# Nanobody substitutions at the surface of a bacterial FMN-binding protein

The target is a bacterial FMN-binding domain-containing protein, or possibly a single domain of it. Its site consists mainly of β-strands, bordered by loops and helices, and mixes hydrophobic side chains with acidic ones.

Target sequence: MKQLVGDGEIVCWEAYDESGQLIGYAFAKDIPEAVADIPGAEDMDKYQVFGIIDPKEYKIINLDIAIHPEMVKEPWTMDVAEPGFEKQFIGLMVEEVNLSPDGKIDAITDATLSSTWITDGIREKVKEIIKKAKAKPEMS

Starting nanobody sequence: QVQLQESGGGLVQPGGSLRLSCAASGDISSLRIAGWYRQSPGKQRELVATIFSGTIIIHVYSVKGRFTISRENAKNAWYLQMNSLKPEDTGVYYCHAVSSERLESWGQGTQVTVSS

All structures and binding effects described here are computed, and however reasonable they look, none has been measured. Each design is compared with the parent sequence, the best one found up to that point.

## CDR3 and the target segment around Ile67

The first design carries R102Y. In the parent sequence, binder Arg102 lies against target Ile65 and Ala81, hydrogen bonds to the backbones of Ile67 and Ala81, and forms a salt bridge with Glu86. Computed binding goes down sharply. No reliable pose emerges, so the lost charge is only a plausible cause.

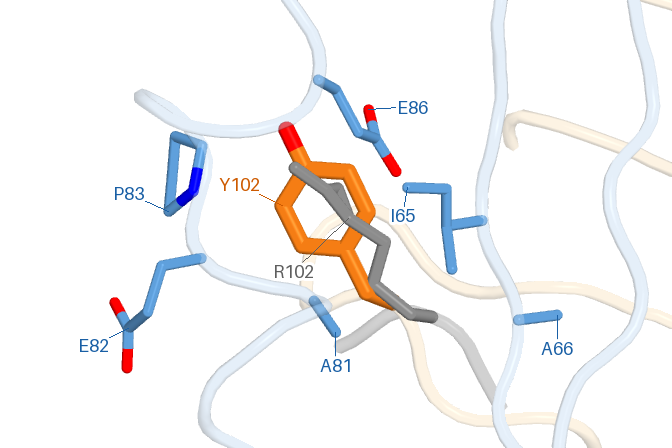
R102Y is shown with the old side chain in gray, the new one in orange, and target residues including Ile65, Ala81 and Glu86 in blue. Here and below, any dashes link polar atoms that lie close in one sampled model; a bond that most other predictions lack is treated as absent in the text.

R102M puts a flexible, neutral chain in place of the same arginine beside target Glu86. This design ranks far worse. Its placement is uncertain, but the result suggests that length and flexibility cannot replace the guanidinium group.

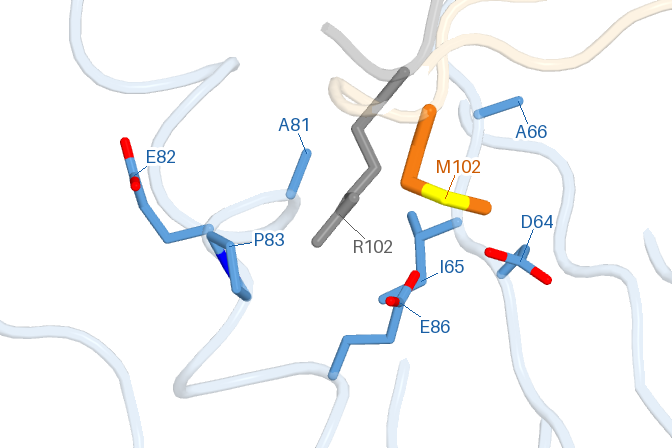
R102M is overlaid on the parent pose near target Asp64, Ala81 and Glu86.

E101I and L103H alter the flanking binder residues: Glu101 grazes target Met78, and Leu103 rests on Pro69. Predicted affinity decreases greatly. With two substitutions and no dependable pose, the loss cannot be assigned to either.

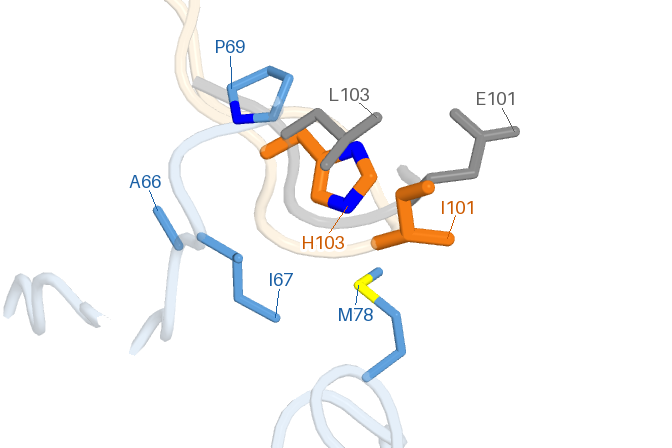
E101I and L103H are overlaid on the parent pose beside target Ile67, Pro69 and Met78.

## The strand face around target Phe50 and its margins

I56S and V98Y replace binder Ile56, which only brushes target Asn62, and Val98, which sits against target Phe50 and Ala66. The pair is inferior by the score. The binding geometry is unresolved; tyrosine may be too large for the valine's space, although the serine could also contribute.

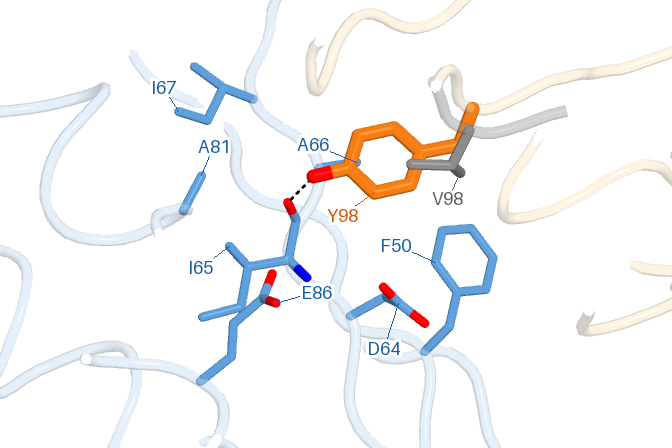
V98Y appears with target Phe50, Asp64 and Ala66.

The next design combines H59M and H96Q. Binder His59 shares a backbone hydrogen bond with target Tyr16, while His96 contacts target Phe50. Computed binding goes down. Met59 now merely skims target Tyr16, and Gln96 has only faint contact with target Gln48 and Phe50, so loosening at either position could be responsible.

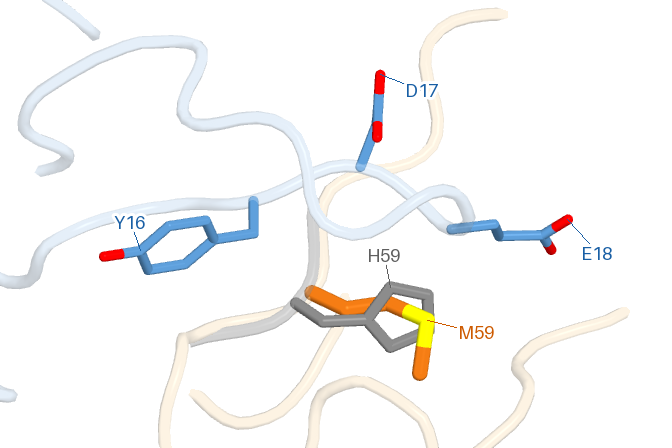
H59M is shown beside target Tyr16, Asp17 and Glu18.

F52D replaces a CDR2 ring that leans on target Ile52 and Asn62. It ranks far below the parent sequence. No trustworthy pose is obtained, but a carboxylate probably suits this partly hydrophobic surface poorly, especially near acidic target Asp64.

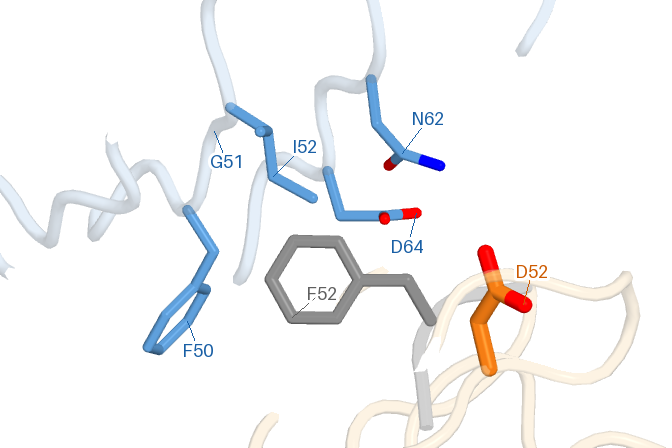
F52D is overlaid on the parent pose with target Phe50, Ile52, Asn62 and Asp64.

## CDR2 and CDR3 across the site

S53T and R102L change binder Ser53, in marginal contact with target Asn62 and Asp64, and the arginine paired with target Glu86. The design is greatly inferior by the score. It cannot be placed reliably. The earlier substitutions at position 102 suggest that losing arginine is enough to explain this, leaving the threonine's effect unknown.

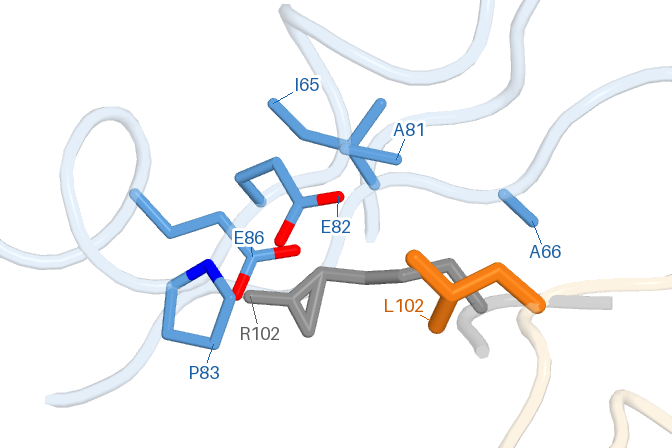
R102L appears near target Ile65, Ala81 and Glu86.

I58V shortens a binder side chain that touches target Ala15, Ile23 and Ile52. It comes with E104M, at a glutamate that only lightly meets target Gln48, Phe50 and Ala66 through Pro69. Predicted affinity increases, and both substitutions enter the parent sequence.

In a shifted pose, Met104 lies against target Tyr47, Gln48 and Ala66 through His68, with a backbone hydrogen bond to Ile67, while Val58 retains only target Ala15. Binder Tyr37 and His96 gain hydrogen bonds to target Gln48, and Arg102 gains a salt bridge to target Asp64. Losses include the bridge from binder Arg32 to Glu86 and the backbone bond from binder His59 to Tyr16. Closer packing by an uncharged residue at position 104 is a likely benefit, though neither substitution is tested alone.

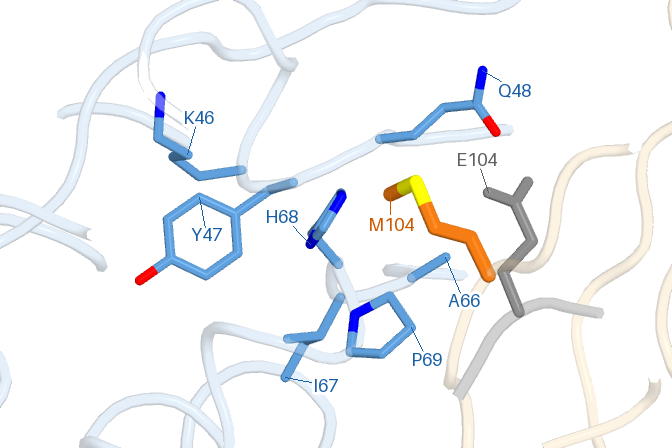
E104M is shown among target Tyr47, Gln48, Ile67 and His68.

S53R and M104L follow. Binder Ser53 now lacks a stable partner, whereas Met104 spans the target surface from Tyr47 and Gln48 to Ile67 and His68. Computed binding goes up, and this design becomes the parent sequence.

The pose moves again. Arg53 forms salt bridges with target Asp64 and Glu86 and hydrogen bonds to the Leu63 backbone. Leu104 keeps the contact with target Gln48 and the backbone bond to Ile67. Binder Arg32 regains target Glu86, while binder Phe52 leaves target Ile52. Added positive charge at the acidic patch plausibly helps, but its share cannot be separated from the leucine's.

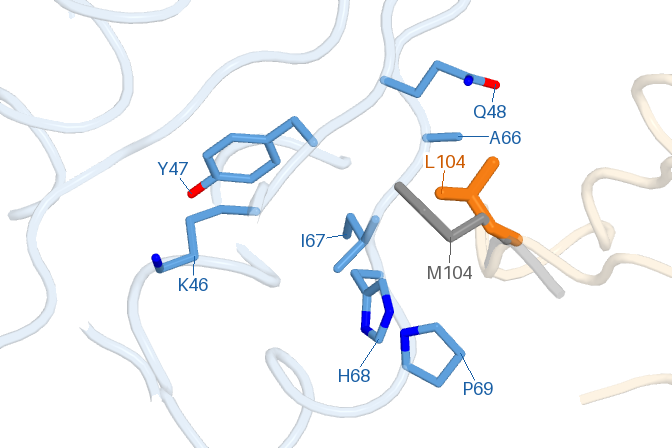
M104L appears with target Gln48, Ala66, Ile67 and His68.

R53I and L104S exchange the arginine at that acidic patch and the leucine against target Gln48. The design ranks worse. Ile53 finds no lasting contact, and Ser104 hydrogen bonds to target Gln48 but lacks the leucine's packing and backbone bond to Ile67. The new polar contact apparently does not repay the combined losses.

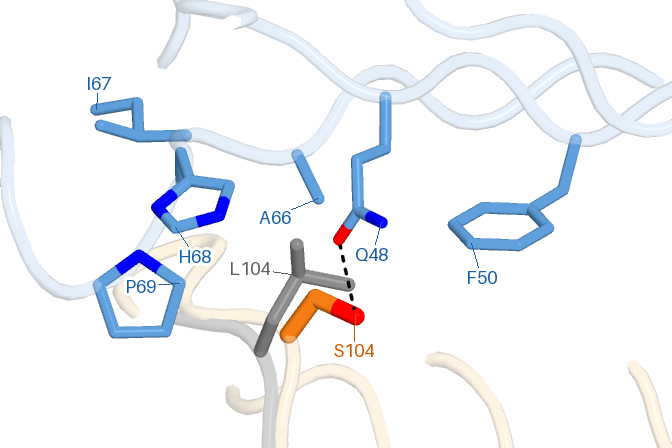
L104S is shown near target Gln48, Phe50 and Ile67.

## CDR2 from target Glu18 to Asn62

I56S and I57H make two adjacent binder residues polar. Ile56 scarcely reaches target Asn62, and Ile57 rests against target Glu18. Predicted affinity decreases. Ser56 and His57 make only glancing contacts along target Tyr16 to Glu18, and binder Gln44 loses contacts with target Glu9 and Ile10. Weaker packing, both locally and farther away, may account for the decline.

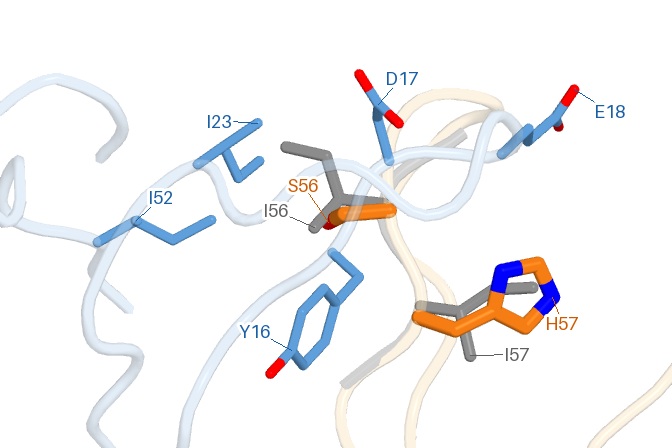
I56S and I57H appear near target Tyr16, Asp17 and Glu18, with the parent binder overlaid on the new pose.

F52M acts on the binder ring that now contacts target Phe50, Asn62 and Asp64. It is superior by the score and is carried forward. Met52 keeps target Phe50 and Asn62, and binder Thr50 gains contact with Phe50. Considered alongside F52D, this suggests that the position favors a nonpolar side chain, and that a flexible one lets its neighbors settle closer.

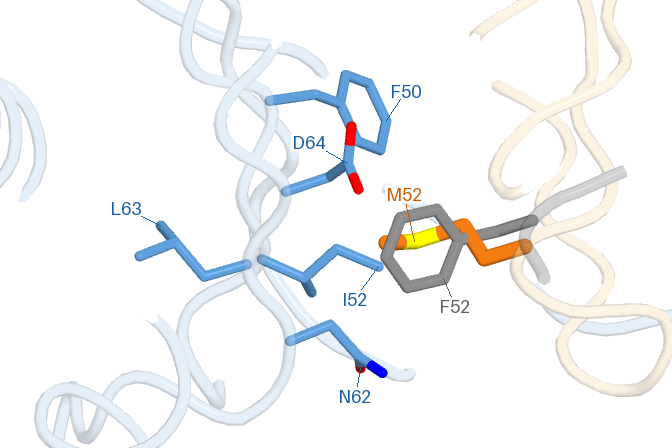
F52M is shown with target Phe50, Ile52, Asn62 and Asp64.

## CDR1, CDR3 and the acidic patch

A34D and S99D introduce aspartates at two binder positions without persistent target contacts. Computed binding goes down. Neither new residue engages the target, so direct contacts do not explain the result. Repulsion from the acidic surface or disturbed loop structure is possible.

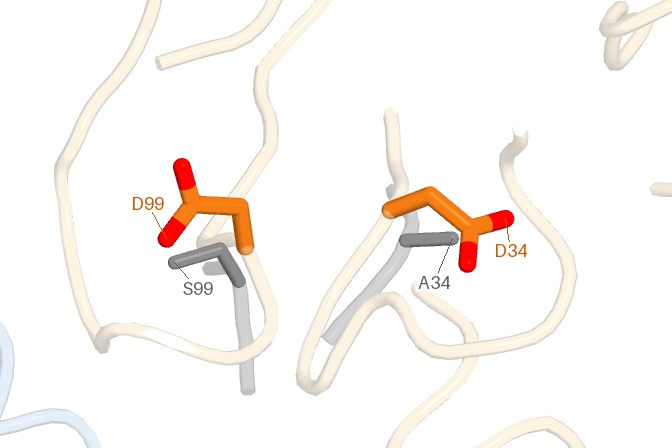
A34D and S99D are shown, with no target residue near enough to draw.

L31W enlarges a CDR1 residue that has no regular partner on the target. Predicted affinity is essentially unchanged, and the parent sequence stays. Trp31 also remains off the interface, which probably explains the tolerance. Elsewhere, binder His96 gains a hydrogen bond to target Gln48, while Leu104 loses packing against target Ala66 and Ile67.

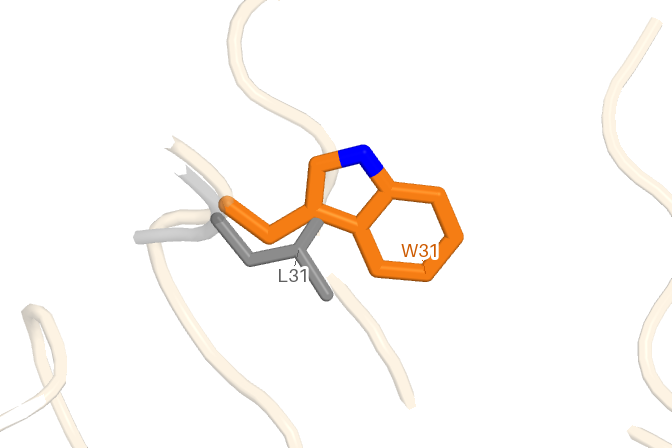
L31W is shown, with no target residue within drawing distance.

R102N shortens the binder arginine that bonds to the target backbone at Ile65 and Ile67, lies against Ile67 and Ala81, and pairs with Glu86. The design ranks far worse. Asn102 preserves both backbone bonds and the Ala81 contact, but loses the Ile67 packing and offers Glu86 only a neutral hydrogen bond. Since so much survives, arginine's charge and reach appear to be what matters, consistent with the tyrosine, methionine and leucine designs.

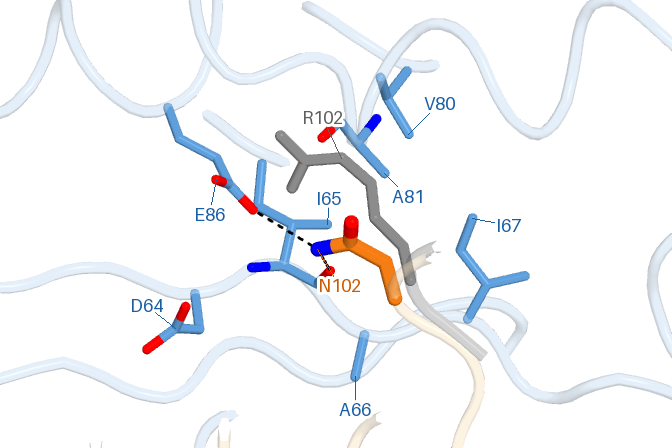
R102N appears with target Ile65, Ile67, Ala81 and Glu86.

R32S and I33L replace binder Arg32, which forms salt bridges with target Asp64 and Glu86, and Ile33, which touches target Phe50 and Asp64. The design is about level by the score and is not adopted. Ser32 hydrogen bonds to Asp64, and Leu33 keeps the isoleucine's partners. Binder Arg102 picks up a salt bridge to Asp64, which, with other gained contacts, may offset the missing charge.

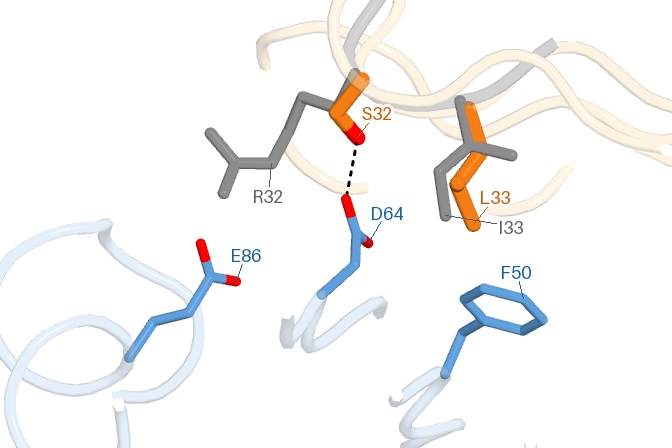
R32S and I33L are shown beside target Phe50, Asp64 and Glu86.

## The complete interface

The best design is the one produced by F52M. It differs from the start by F52M, S53R, I58V and E104L, ranks far better, and has a confidently predicted interface.

Final sequence: QVQLQESGGGLVQPGGSLRLSCAASGDISSLRIAGWYRQSPGKQRELVATIMRGTIIVHVYSVKGRFTISRENAKNAWYLQMNSLKPEDTGVYYCHAVSSERLLSWGQGTQVTVSS

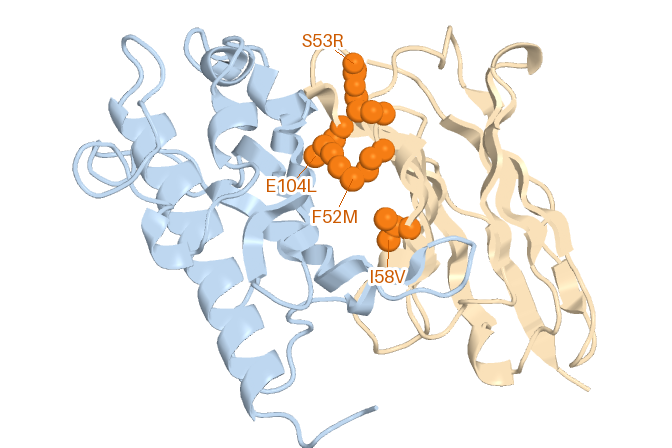
The final complex shows the target in pale blue and the binder in pale orange, with side chains that differ from the start as orange spheres.

The predictions favor, above all, arginine at binder position 102, facing target Glu86; every design that replaces it suffers a large computed loss. Arginine at position 53 is also favored, although it is only tested in paired substitutions and its salt bridges are not among the final model's contacts. Binder Arg32 appears more replaceable, at least alongside I33L.

On the strand face, the predictions favor nonpolar binder side chains of moderate size: methionine at 52 and isoleucine or leucine at 33 against target Phe50, and leucine or methionine at 104, beside target Gln48 and backbone-bonded to Ile67. Paired substitutions give more tentative support for keeping binder Ile57, Val58, His59, His96, Val98 and Leu103. The models disfavor aspartate at 52, the added aspartates at 34 and 99 together, and combinations that trade hydrophobic packing for polar side chains, while extra bulk at position 31 brings no predicted gain.